# Side-chain edits in a minibinder for a DUF721 protein

The starting design is an 85-residue minibinder that lays two helices against a bacterial DUF721 domain-containing protein.

Starting design: NEEDLSEDERIALAKRRRRQRNLDFLAELNKELPKFAKRKIAKEAREEGGGEAEAEAEAARQFAAFQRQFRAWQADLHERLVVNQ

Target: MSTPKPLAHYLQILLDERGLRTKLDEARVPEVAREVLGPAVIRRLDMLDFHNGELILRCHSPIWRIELRLRAEHIRHRINERFGREIIRAVSVL

Computed backbone of the complex, before any changes:
Amino acid sequence: MSTPKPLAHYLQILLDERGLRTKLDEARVPEVAREVLGPAVIRRLDMLDFHNGELILRCHSPIWRIELRLRAEHIRHRINERFGREIIRAVSVL
Amino acid sequence: NEEDLSEDERIALAKRRRRQRNLDFLAELNKELPKFAKRKIAKEAREEGGGEAEAEAEAARQFAAFQRQFRAWQADLHERLVVNQ
């Protein structure tokens, strides 16, 4: 009688064989982005979305839009580092 | 036409579209992961040797454990991707 293997074992194999890793990672981008940005920044956002390689940060505060644009490349790098690959190709602050 | 939408309407539309994409993806995973896991578990049990009955019993134990983990994982992922988005 062997110890049951964890769910992650089967999930990893399926994601790799069926090419679903990218879809799962893309679905998780908003969650990871919120972790990277932190609650202080998140409170300033009207919307955080990810689609087609683009992270979209909508913020009605002009001062915060400037700040976020200055940090955009750092934000992109930190999030991509968490995924171990370049999942975010661009950050747009609107 | 999306160009005629207010900012609030654009935000709501984007949220609905992301929610639907996540629901579609979760539906695909819920359908495919158990089927794949069952086949993989059966194959691994056969490769460990022993009799056919012994392999089937081992596969059943492994799959039951998978199903418990899978149900918990499904609930958590749905909460994170659909409810909390």

Binder helix 1 runs from the target's strand residues, around D49 and R58, past its K23 and L24 to its helical Y10. Helix 2 covers the target's P4 and L7 and reaches its A27 and R28. Every structure and binding outcome here comes from computation, not experiment. Each variant is built on the best design so far, called the current lead, and compared with it.

## 1. R18L

Q: Is binding impaired by R18L?

A: Yes, it is predicted to be severely impaired. In helix 1, binder R18 forms a salt bridge with target D49 and a hydrogen bond to the backbone of target L48. Leucine can make neither, which may explain why the variant cannot be placed reliably. The start remains the current lead.

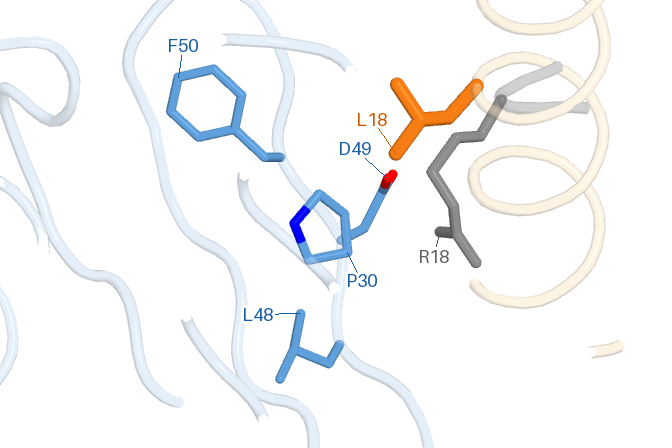
R18L overlaid on the earlier pose, with the old side chain gray, the new one orange, and target P30, L48, D49 and F50 blue. Dashes in these pictures mark polar contacts in a single prediction; the description keeps to bonds found in a majority of the models.

## 2. N84Y

Q: What happens to binding if we go with N84Y?

A: Predicted binding is roughly unchanged. Binder N84, in the terminal loop, only grazes target R34, and tyrosine finds no lasting partner. The edit is not kept.

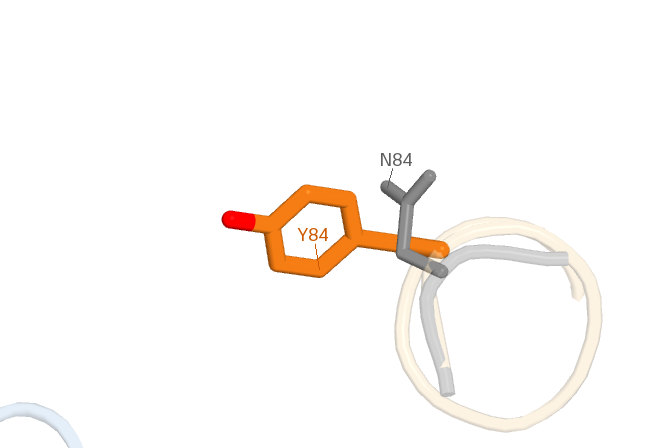
N84Y, with no target residue near enough to draw.

## 3. L29V/Q62E

Q: If we introduce L29V/Q62E, does binding go down?

A: No, it is predicted to hold steady. In helix 1, either residue at position 29 just brushes target L20. In helix 2, E62 turns glancing contacts into packing against target P4 and hydrogen bonds to the target's Y10 and K5 backbone. Packing also grows elsewhere, yet these contacts bring no clear benefit, and neither edit is kept.

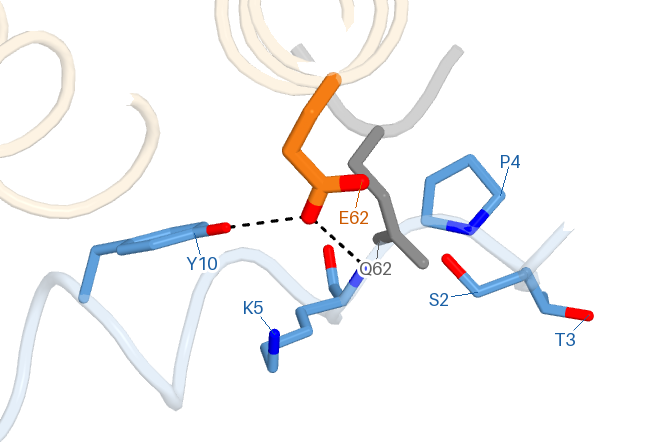
Q62E beside target S2, T3, P4, K5 and Y10.

## 4. R18H

Q: How should R18H affect complex formation with the target?

A: Complex formation is predicted to be strongly disfavored, and no dependable arrangement emerges. Histidine is shorter than arginine and mostly neutral, so it probably cannot replace the salt bridge to target D49. The binder keeps R18.

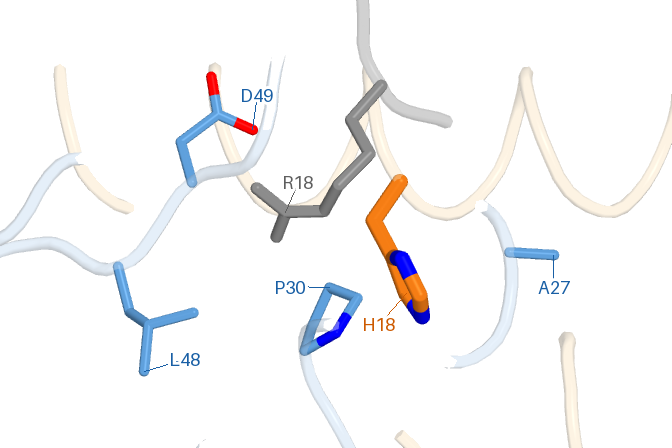
R18H beside target A27, P30, L48 and D49.

## 5. I11V

Q: If the binder carried I11V, would its binding get stronger?

A: No, modelled binding stays about the same. In helix 1, I11 rests against target M47 and R58, while the smaller valine reaches only M47. Binder R21 also loses its hydrogen bond to the target F50 backbone. Both losses seem tolerable, but I11 stays.

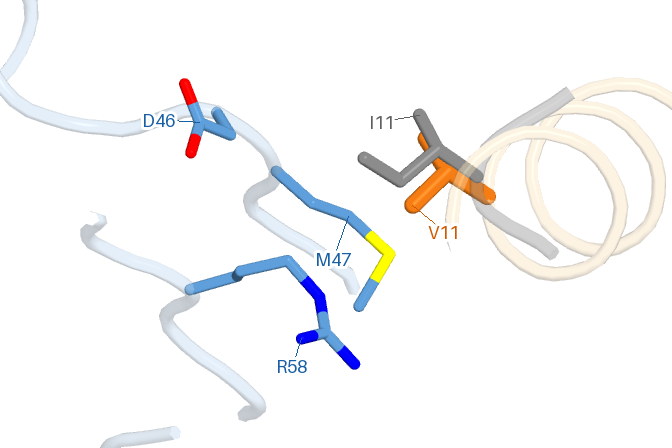
I11V beside target D46, M47 and R58.

## 6. Q62D

Q: Is binding impaired by Q62D?

A: No, it is predicted to be preserved. Aspartate settles against target P4, which glutamine only skimmed. Binder E44 gains contacts with target K5 and Y10, while binder Q69 loses those with target K5 and P6. These shifts may cancel out, and the current lead stands.

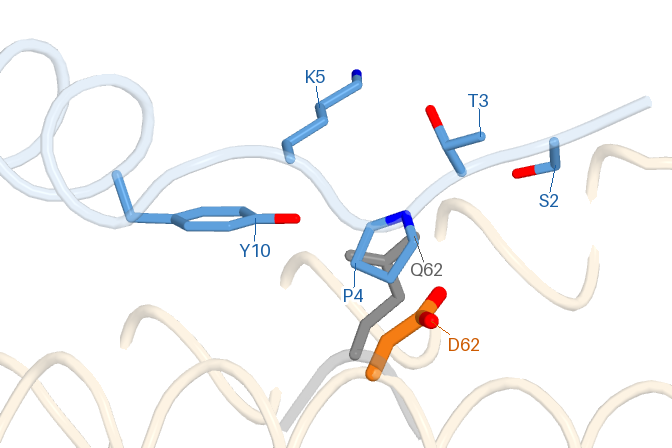
Q62D beside target S2, T3, P4, K5 and Y10.

## 7. R18N

Q: What happens to binding if we go with R18N?

A: Predicted binding gets much weaker, and the binder's placement becomes uncertain. Asparagine can form hydrogen bonds but is short and uncharged. Together with leucine and histidine, it suggests that pairing with target D49 takes arginine's reach and charge. The edit is dropped.

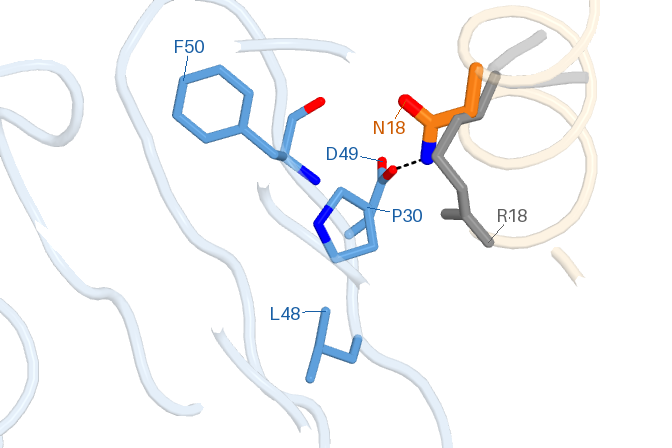
R18N beside target P30, L48, D49 and F50.

## 8. Q85W

Q: If we introduce Q85W, does binding go down?

A: Yes, it is predicted to drop. The binder's last residue, Q85, lightly touches target A27, P30, E31 and R34. Tryptophan lies against target R34 and L45 through L48, so the added packing leaves the decline unexplained. Q85 stays.

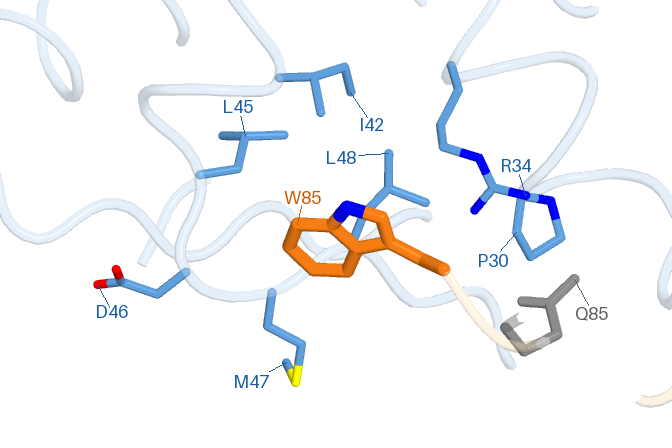
Q85W among target P30, R34, I42 and L45 through L48.

## 9. F66Y

Q: How should F66Y affect complex formation?

A: It is predicted to leave complex formation about the same. In helix 2, F66 nestles against target L7 and Y10. Tyrosine, with its added hydroxyl, retains only L7, while binder L77 picks up target L24. The swap appears tolerated but is not carried forward.

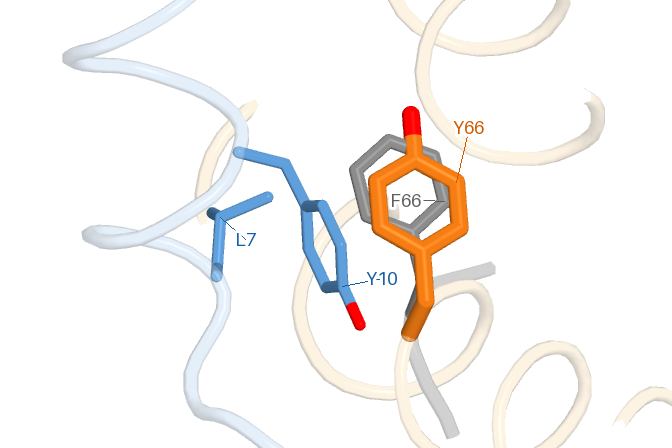
F66Y beside target L7 and Y10.

## 10. R21P

Q: If the binder carried R21P, would its binding get stronger?

A: No, it is predicted to weaken greatly, with no trustworthy bound structure. Binder R21 pairs with target D49, hydrogen-bonds to the target F50 backbone and leans on target H51. Proline removes that side chain and probably distorts helix 1, and this variant cannot separate the two effects. R21 stays.

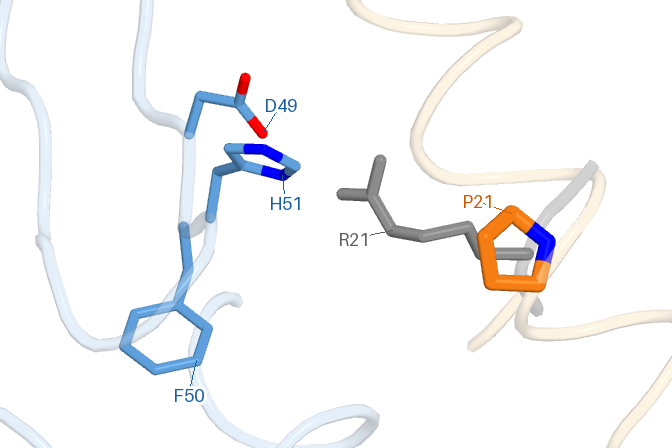
R21P beside target D49, F50 and H51.

## 11. F36V

Q: Is binding impaired by F36V?

A: Not at all; it is predicted to be enhanced. In helix 1, F36 contacts target I13, L14 and E17, whereas valine keeps just the hydrophobic I13 and L14. Binder F25, E32 and L33 gain packing against target L20, L14 and L7, respectively, although binder R21 loses its bond to target F50. The smaller side chain may let the helices settle closer. This variant becomes the current lead.

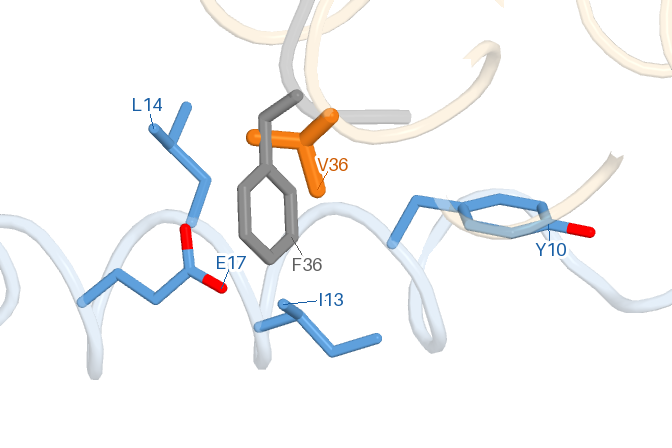
F36V beside target Y10, I13, L14 and E17.

## 12. Q85F

Q: What happens to binding if we go with Q85F?

A: Predicted binding gets weaker. Phenylalanine replaces glutamine's faint contacts with packing against target P30, which does not account for the loss. As with tryptophan, a large aromatic group seems ill suited to the binder's tail, and the edit is dropped.

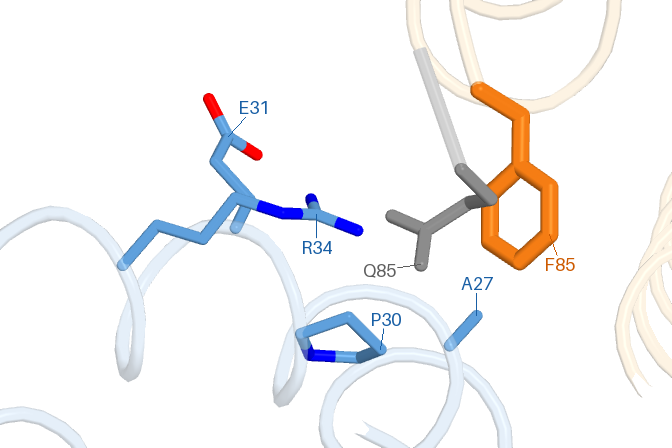
Q85F beside target A27, P30, E31 and R34.

## 13. L81Q

Q: If we introduce L81Q, does binding go down?

A: Yes, it is predicted to fall sharply, leaving no convincing fit. Near the end of helix 2, L81 sits against target A27 and R28. Polar glutamine probably spoils a hydrophobic anchor on the alanine and the arginine's hydrocarbon stem. L81 stays.

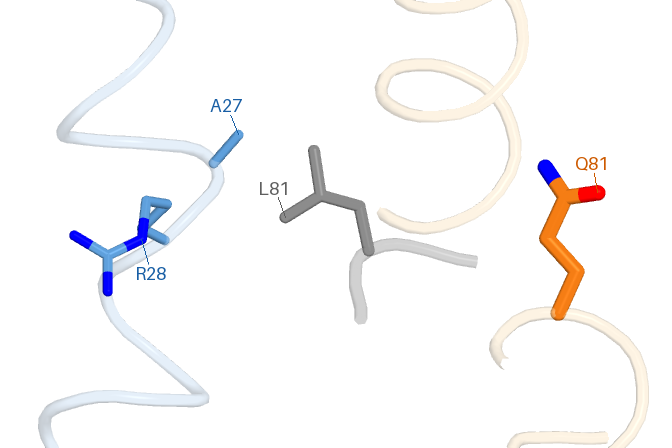
L81Q overlaid on the earlier pose, beside target A27 and R28.

## 14. R61P

Q: How should R61P affect complex formation?

A: Complex formation is predicted to be disfavored. Binder R61 touches target M1, while proline makes no stable contact. Binder L33 and Q69 lose contacts with target L7 and K5, respectively, although binder R21 regains its links to target D49 and F50. Proline may disturb helix 2, and the edit is dropped.

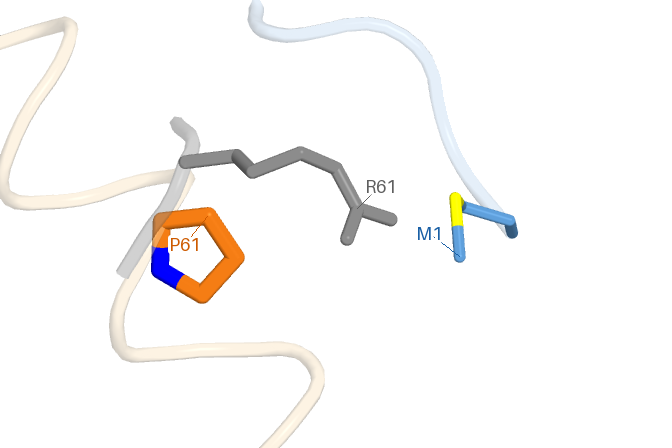
R61P beside target M1.

## 15. E28Q

Q: If the binder carried E28Q, would its binding get stronger?

A: Yes, it is predicted to get stronger. In the current lead, E28 of helix 1 forms salt bridges with the target's R18 and K23 and rests on its L20. Neutral glutamine only skims these residues, so the contacts do not explain the gain. E28Q joins F36V in the current lead.

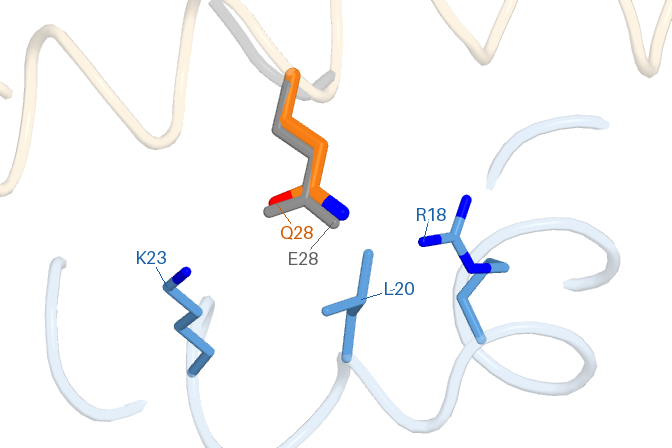
E28Q beside target R18, L20 and K23.

## 16. R10Q/F25L

Q: Is binding impaired by R10Q/F25L?

A: No, this pair in helix 1 is predicted to enhance it. Binder R10 has no consistent partner, whereas Q10 hydrogen-bonds to target R58, perhaps also easing repulsion between positive charges. Binder L25 keeps phenylalanine's contacts with target K23 and L24 but releases target L20. Neither edit is tested alone, so the credit cannot be divided. Both are kept.

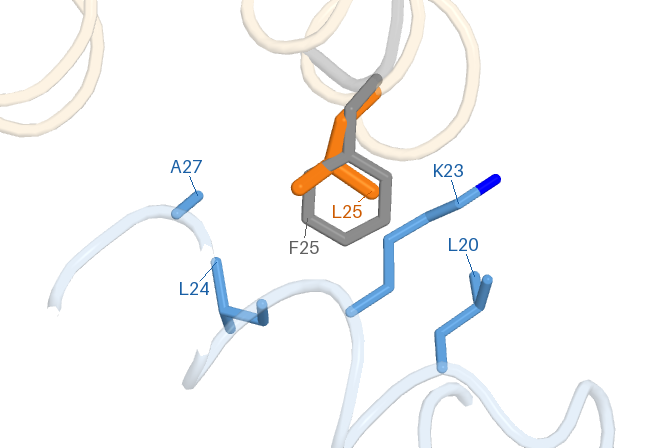
F25L beside target L20, K23, L24 and A27.

## What this target wants from a binder

The best design overall carries R10Q/F25L/E28Q/F36V. It is predicted to bind far better than the start, with a confidently modelled interface.

Final design: NEEDLSEDEQIALAKRRRRQRNLDLLAQLNKELPKVAKRKIAKEAREEGGGEAEAEAEAARQFAAFQRQFRAWQADLHERLVVNQ

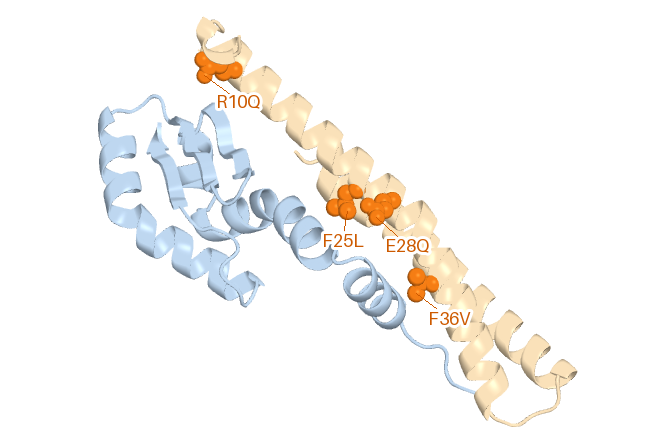
The final complex, with the target pale blue, the binder pale orange and side chains that differ from the start as orange spheres.

The predictions favor a long, positive side chain at binder position 18, facing target D49, and a hydrophobic leucine at 81, against target A27 and R28. They also favor keeping binder R21 near target F50 and H51, though only proline is tried there. Binder L33, F66, F70 and W73 cover the hydrophobic face formed by target L7, Y10, L11 and L14, but of these binder residues only F66 is varied.

Along binder helix 1, the predictions prefer compact valine to phenylalanine at 36, neutral glutamine to glutamate at 28, and Q10 together with L25. Binder positions 11, 29, 62, 66 and 84 tolerate the edits tried without clear gain. The predictions favor avoiding shorter, neutral replacements for binder R18, polar glutamine at 81, proline at helical positions 21 and 61, and large aromatics at 85.